The target was a heavy-metal-associated domain-containing protein from a Chloroflexota bacterium.

Target sequence: MATEITLEVPAVHCDSCVKTITRTLQALPTVVIADADPLTKLVRLEFEESAVSIGDIREALDEVGFSAED

Starting antibody Fv, numbered sequentially along each chain: VH: QVHLEESGGGLVKPGGSLRLSCVASGFPFDDYKMSWIRQAPGKGLEWLSYINAAGDSISNADSMKGRFTISRDNARSSLYLQVHSLRVEDTAVYYCARIRLIPLIGGKPSDHWGQGTLVTVSS VL: QSALTQPPSASGTPGQRVTISCSGSSSIFRDNRIHWYQQLPGTAPKLLIYSDNNRPSGVPDRFSGSRSGTSASLAISGLRSEDEADYYCAAYDSRRRLYVFGTGTKVTVL

Here is the predicted structure of the unmutated complex.
Amino acid sequence: MATEITLEVPAVHCDSCVKTITRTLQALPTVVIADADPLTKLVRLEFEESAVSIGDIREALDEVGFSAED
Amino acid sequence: QVHLEESGGGLVKPGGSLRLSCVASGFPFDDYKMSWIRQAPGKGLEWLSYINAAGDSISNADSMKGRFTISRDNARSSLYLQVHSLRVEDTAVYYCARIRLIPLIGGKPSDHWGQGTLVTVSS
Amino acid sequence: QSALTQPPSASGTPGQRVTISCSGSSSIFRDNRIHWYQQLPGTAPKLLIYSDNNRPSGVPDRFSGSRSGTSASLAISGLRSEDEADYYCAAYDSRRRLYVFGTGTKVTVL
Repeated sequence: MATEITLEVPAVHCDSCVKTITRTLQALPTVVIADADPLTKLVRLEFEESAVSIGDIREALDEVGFSAED
Repeated sequence: QVHLEESGGGLVKPGGSLRLSCVASGFPFDDYKMSWIRQAPGKGLEWLSYINAAGDSISNADSMKGRFTISRDNARSSLYLQVHSLRVEDTAVYYCARIRLIPLIGGKPSDHWGQGTLVTVSS
Repeated sequence: QSALTQPPSASGTPGQRVTISCSGSSSIFRDNRIHWYQQLPGTAPKLLIYSDNNRPSGVPDRFSGSRSGTSASLAISGLRSEDEADYYCAAYDSRRRLYVFGTGTKVTVL
């Protein structure tokens, strides 16, 4: 069963940032980006908790310089 | 064979500085994230710092703020920890460790450790 | 105060099953995976279990990891004298970008 979350990613400023985040997160098992908005800084995504954790998602973003807020 | 060898420890007075080194061999060092962990005598493990493969993303424990700096030289397969303003409570064995290669994720498990270098801070 | 708490000691006789708990905040366990390290006397730590329940190559299958709620557990079945060591759980707290080791458990083989 898919889980949906919204993360705040303050460093997102442009379409190039969204492209990097999308490529990064969709390389993870089961992760699908629902929406990423450089104006609101919000990234909505779906994933299977059995295959990937919220911590894995946060770690992937952190590695490419787009850390999510608490 | 994966090998990590720390050096640069020793006896130092409070307020002193040391540069710890870790020379890696037996694996493609520039593909791996690395960390420093220490263990005071008779105490548990304390994580100090992490650095990504490229060397451009670093995380430090709050206890190390401003006094310890991690760096790496991929051309020399070497990891460093610069330690400043040393205190008696910094006395510990300092380990370098390789983070298991799991692309972009994995929670940073340290899958190979050196044997450590002892830092003793004493007046 | 460490965010991951373990009992200070555990013991058993050869052949027994010993279980070591690791407890922490709901946010750490909800968001992140747990690793386990073995430190034999006088040696560097060794990765024993990663990402809750995966054994690296070379770790015997009598070591197993599990988790439930805000607790993780390392089990040692068929306890042997060479299992006498300190054991640490650990997690990367992704929210704070801090790696945390548990308080440690000394296992004694009687």

All structures and binding effects were predictions from modelled interfaces, not measurements.

Round 1 tried light R97L in CDR-L3, where the arginine rested against target D62 and formed a salt bridge with it. The replacement was predicted to diminish binding. No reliable complex emerged, plausibly because leucine cannot pair with a carboxylate. The starting antibody remained the working design.

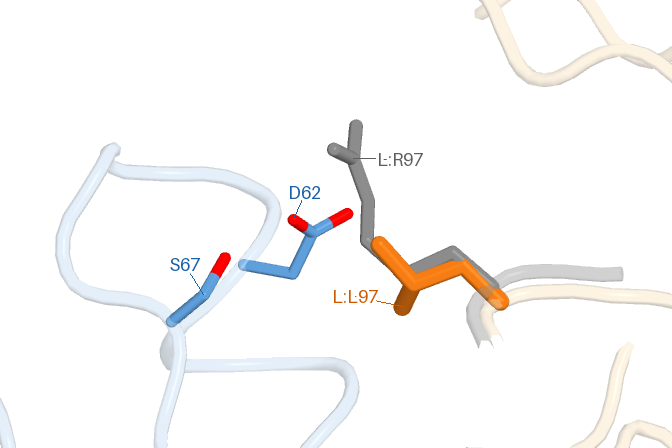
Light R97L near target D62 and S67, with the old side chain gray, the new one orange and target residues blue. The close-ups each come from a single predicted structure, whose polar contacts are dashed; the text follows the consensus of the predictions, so the two can differ.

Round 2 made light S94V, at a CDR-L3 serine lying against G55 and R58 of a target helix. Predicted affinity fell. The binding mode became uncertain; a branched, nonpolar side chain may fit poorly so close to the helix.

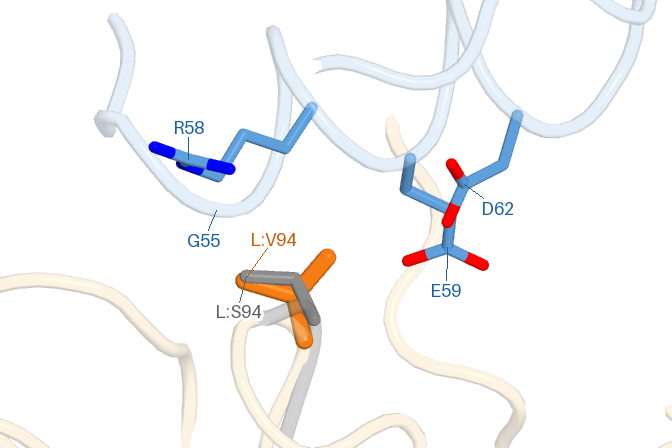
Light S94V with target G55, R58, E59 and D62.

In round 3, heavy S110T added a methyl group to a CDR-H3 residue with no lasting target contact. This was expected to reduce affinity. The antibody could not be placed reliably, and the contacts offered no explanation.

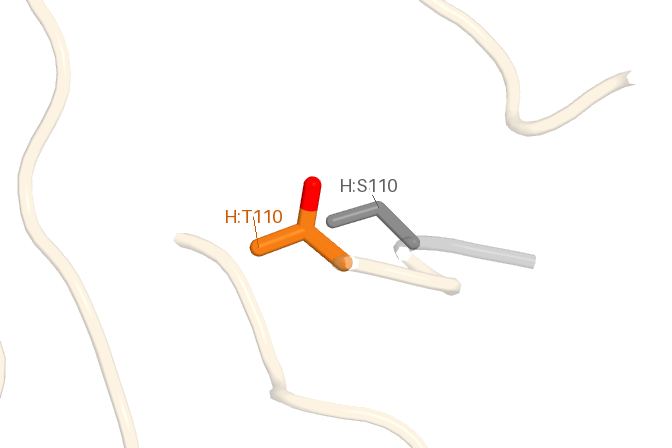
Heavy S110T, with no target residue close enough to show.

Round 4 paired heavy Y50V with light R33W. The CDR-H2 tyrosine had hydrogen-bonded to target E63, while the CDR-L1 arginine grazed target A51, V52, S53 and D56. Predicted affinity dropped, and the pose was unresolved. Losing polar groups beside acidic residues may have hurt, but the two effects could not be separated.

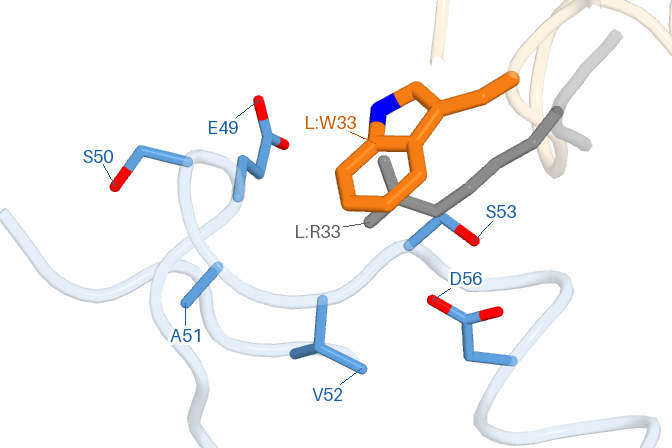
Light R33W with target E49, S50, A51, V52, S53 and D56.

Round 5 put light S94P at the serine against target G55 and R58. It was predicted to diminish binding, with no dependable pose. Like valine, proline lacks a hydroxyl, so this spot may prefer a small polar residue. The working design was still the starting antibody.

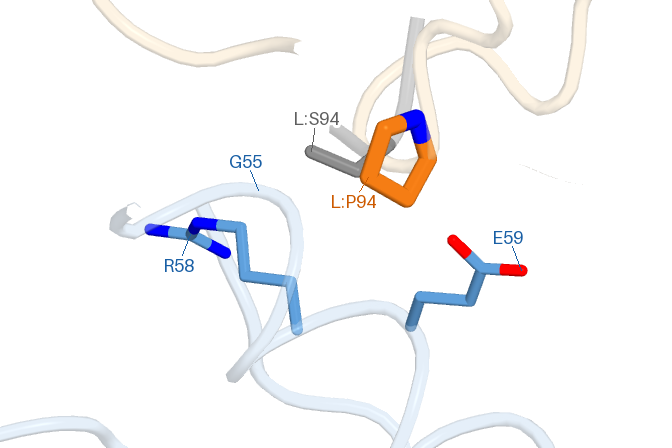
Light S94P with target G55, R58 and E59.

Round 6 introduced heavy I99D at the base of CDR-H3, where the isoleucine made no consistent target contact. The replacement was predicted to boost binding and entered the working design. The aspartate made no consistent contact either, but heavy N52 and S57 gained hydrogen bonds to the backbone of target E63. Meanwhile, salt bridges from heavy K33 to target E63 and heavy K108 to target E59 disappeared, as did heavy I105's contact with target D56. The benefit was probably indirect, perhaps through loop shape.

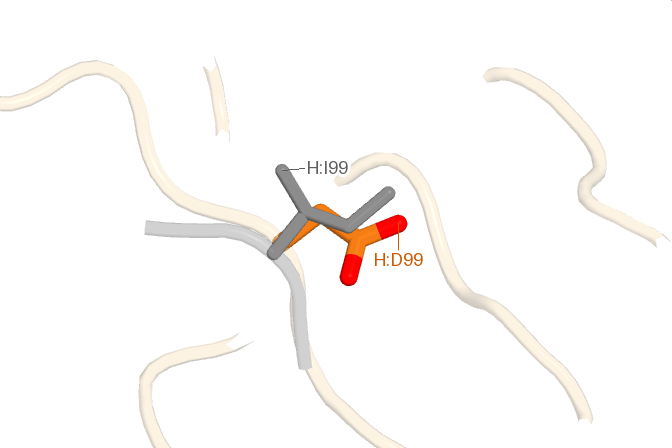
Heavy I99D, with the old binder overlaid on the new pose and no target residue close enough to show.

Round 7 combined light R33L and light Y92L. The arginine now hydrogen-bonded to the backbone of target E49 and touched S53; the CDR-L3 tyrosine lay against target E59 and D62, hydrogen-bonding to the latter. Predicted affinity fell sharply, and the pair was dropped. No trustworthy pose remained, possibly because leucine side chains can supply neither hydrogen bond.

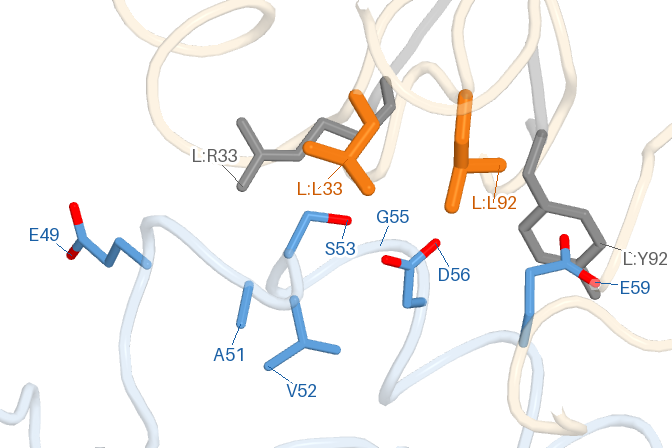
Light R33L and Y92L with target E49, A51, V52, S53, G55, D56 and E59.

Round 8 tested heavy Y50R with heavy L104Y. The tyrosine had only brushed target D62 and E63, and the CDR-H3 leucine target P29 and A51. Together they were expected to reduce affinity greatly. Heavy R50 formed a salt bridge with target E59 and heavy Y104 met target L28, but heavy K108 lost its backbone hydrogen bond to E59 and its packing and salt bridge with E63. The new contacts apparently did not repay those losses.

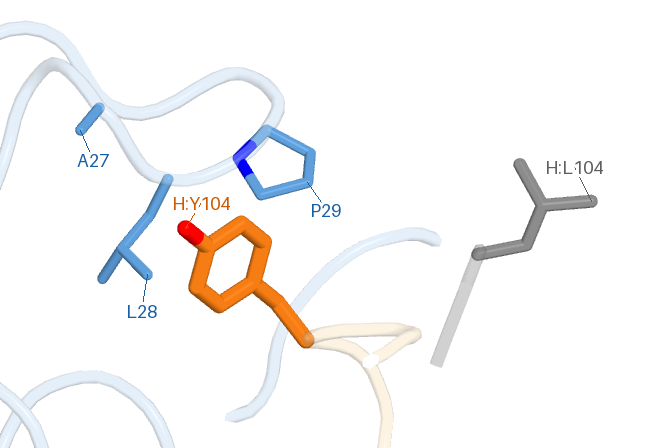
Heavy L104Y with target A27, L28 and P29, the old binder overlaid on the new pose.

Round 9 joined heavy G107E to light Y92R. The CDR-H3 glycine's backbone had hydrogen-bonded to target D56, and the tyrosine had contacted target E59 and D62. The pair was predicted to diminish binding substantially. Light R92 formed salt bridges with target D56 and E59, but heavy E107 brought a like charge near D56, and heavy K33, S57 and K108 lost contacts. Repulsion may have contributed.

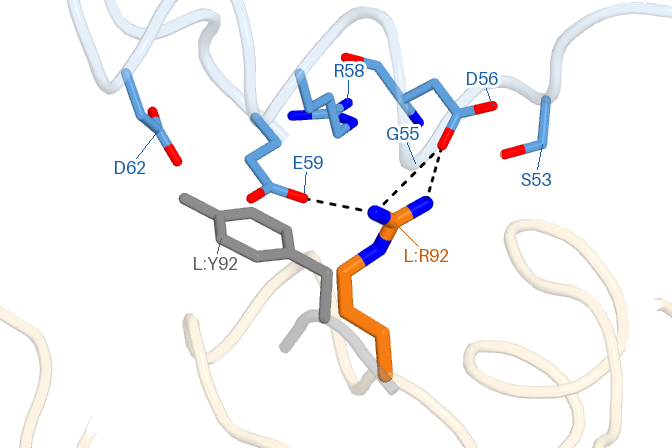
Light Y92R with target S53, G55, D56, R58, E59 and D62.

Round 10 tried heavy G107K at the same glycine bonded to target D56. Predicted affinity fell. The lysine found no steady partner and the pose moved: heavy Y50 and A53 gained hydrogen bonds to target D62 and E63, respectively, while heavy S57 and K108 lost theirs. A complementary charge seemed no substitute for glycine.

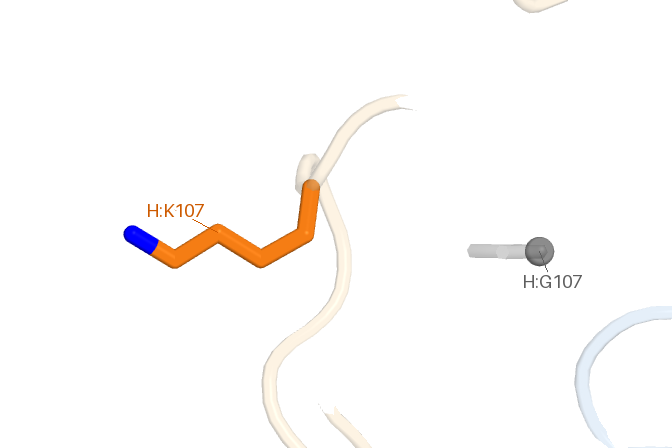
Heavy G107K, with the old binder overlaid on the new pose and no target residue close enough to show.

Round 11 tested heavy G107E alone, again replacing the glycine beside target D56. It was expected to reduce affinity greatly, and no reliable pose was found. Since both charges fared poorly, the loop probably needed glycine's small size or flexibility, with repulsion an added cost for glutamate.

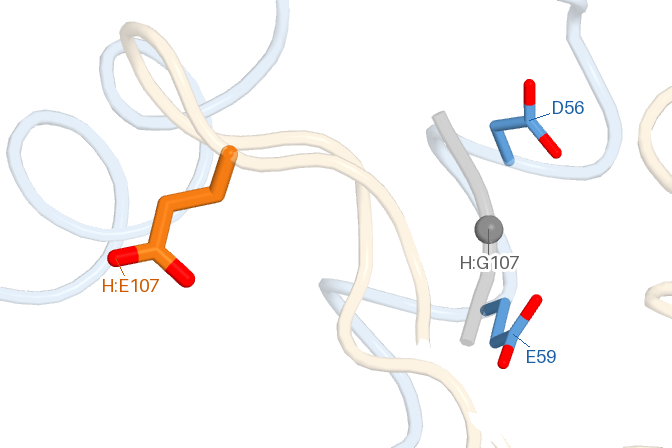
Heavy G107E with target D56 and E59, the variant overlaid on the earlier design's pose.

Round 12 made heavy G106K and light Y92K. This CDR-H3 glycine had skimmed target P29, A51, V52 and D56, while the tyrosine engaged target E59 and D62. Predicted affinity declined. Heavy K106 held no contact, and light K92 paired with target E59. In a shifted pose, heavy R100 gained salt bridges to target D56 and E59, but heavy N52 and S57 lost their bonds to E63. Extra charge pairs apparently could not offset the rearrangement.

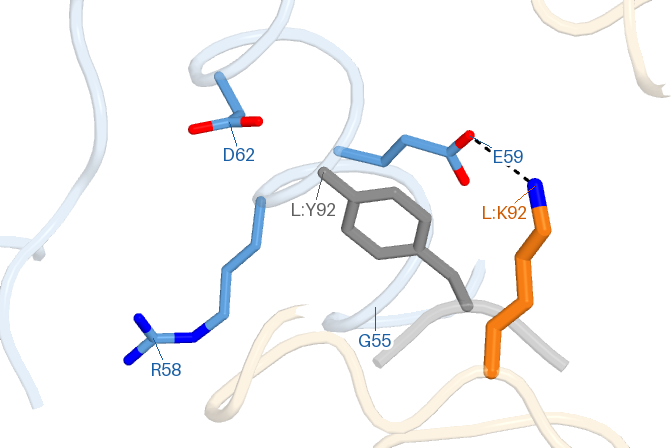
Light Y92K with target G55, R58, E59 and D62.

Round 13 combined heavy Y50D, at the tyrosine brushing target D62 and E63, with heavy L101F, at a CDR-H3 leucine grazing target A27 and L28. They were predicted to diminish binding severely, leaving the pose uncertain. Either an acid beside acids or a bulkier ring could have been responsible. The working design still carried only heavy I99D.

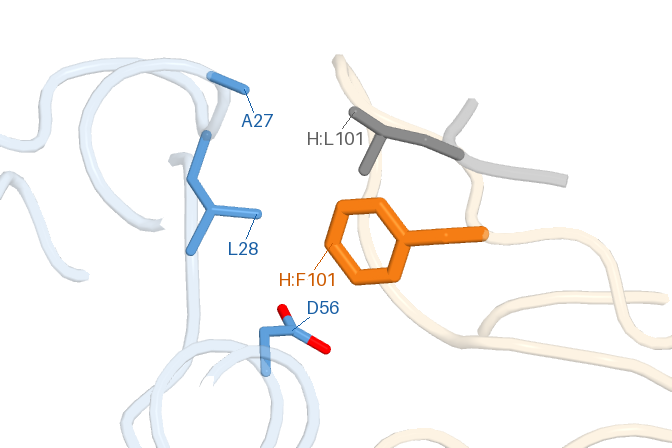
Heavy L101F with target A27, L28 and D56.

Round 14 tried heavy Y32F in CDR-H1 with heavy D111H in CDR-H3; neither original residue had a steady target contact. Predicted affinity rose greatly, and both joined the working design. The new residues also lacked steady contacts, but the pose shifted. Heavy Y50 settled against target D62 with a hydrogen bond, and heavy R100 formed a salt bridge with target E63, while heavy S57 and K108 lost contacts. Loop repositioning or removal of a negative charge may have helped, though neither replacement could be credited alone.

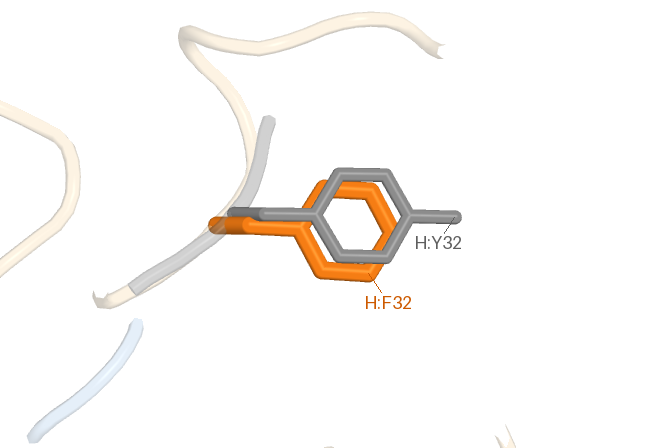
Heavy Y32F, with the old binder overlaid on the new pose and no target residue close enough to show.

Round 15 made heavy K33R in CDR-H1, where the lysine formed salt bridges with target E59 and D62 and touched E63. Predicted affinity was essentially unchanged, so lysine stayed. Arginine kept the E59 bridge, lost the D62 bridge and hydrogen-bonded to E63 through its own backbone, seemingly an even trade.

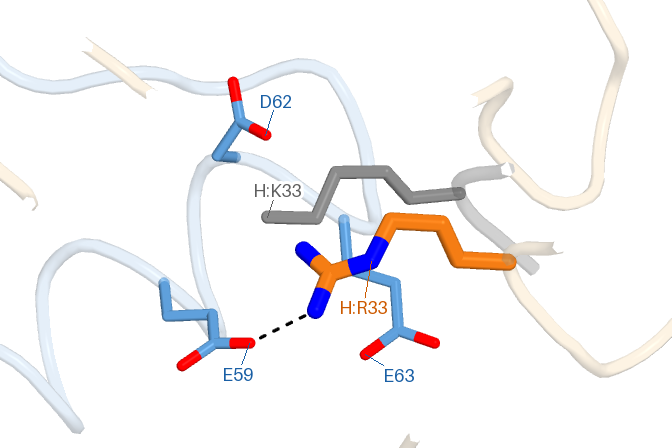
Heavy K33R with target E59, D62 and E63.

Round 16 repeated heavy K33R, at the lysine bridging target E59 and D62, alongside light I28L, at a CDR-L1 position without steady contact. The pair was expected to leave affinity about the same and was not kept. Arginine again paired with target E59 and touched E63, while the leucine stayed uninvolved, suggesting that both conservative replacements were tolerated.

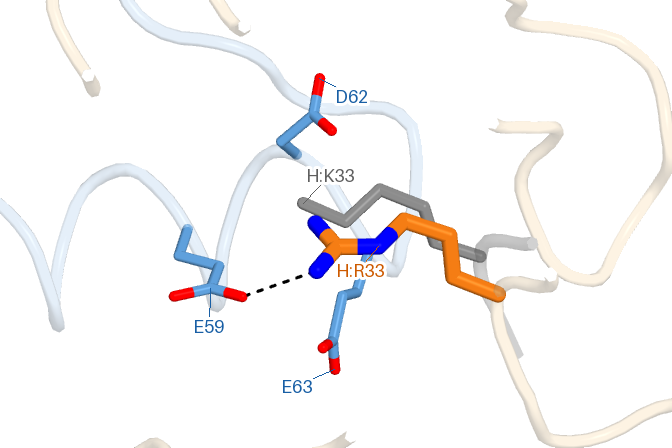
Heavy K33R, from the paired replacement, with target E59, D62 and E63.

The best design came from round 14 and carried heavy Y32F, I99D and D111H. It had a confidently modelled interface and was predicted to bind far better than the starting antibody.

Final sequences: VH: QVHLEESGGGLVKPGGSLRLSCVASGFPFDDFKMSWIRQAPGKGLEWLSYINAAGDSISNADSMKGRFTISRDNARSSLYLQVHSLRVEDTAVYYCARDRLIPLIGGKPSHHWGQGTLVTVSS VL: QSALTQPPSASGTPGQRVTISCSGSSSIFRDNRIHWYQQLPGTAPKLLIYSDNNRPSGVPDRFSGSRSGTSASLAISGLRSEDEADYYCAAYDSRRRLYVFGTGTKVTVL

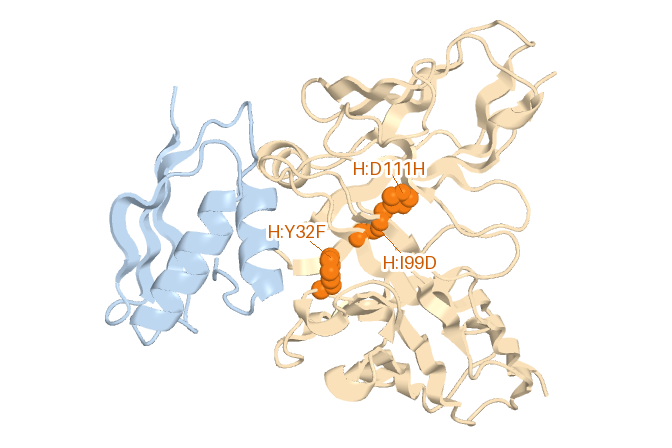
The final complex, with the target pale blue, the binder pale orange and side chains that differ from the start as orange spheres.

The predictions favored a binder that met the target's acidic helix with positive charges and hydroxyls. Heavy K33, where arginine also served, paired with target E59 and D62, heavy R100 with E63, and light R97 with D62. Heavy Y50 and light Y99 hydrogen-bonded to target D62 and E59, respectively, and light Y92 lay against E59.

Beside this patch, nonpolar heavy I102, P103, L104 and I105 covered target A27, L28, P29, V52 and A60. Light D31 made backbone hydrogen bonds to target S53 and G55, light R33 reached the backbone of target E49, and small, polar light S94 fitted against target G55 and R58.

The predictions argued against losing light R97's charge, putting valine or proline at light S94, threonine at heavy S110, or charged side chains at heavy G107. Replacing heavy Y50, light R33 or light Y92 also fared poorly, though these were tested only in pairs. New salt bridges did not ensure improvement: the predicted gains came from heavy-chain positions without steady target contact, which probably shaped how the loops met the target.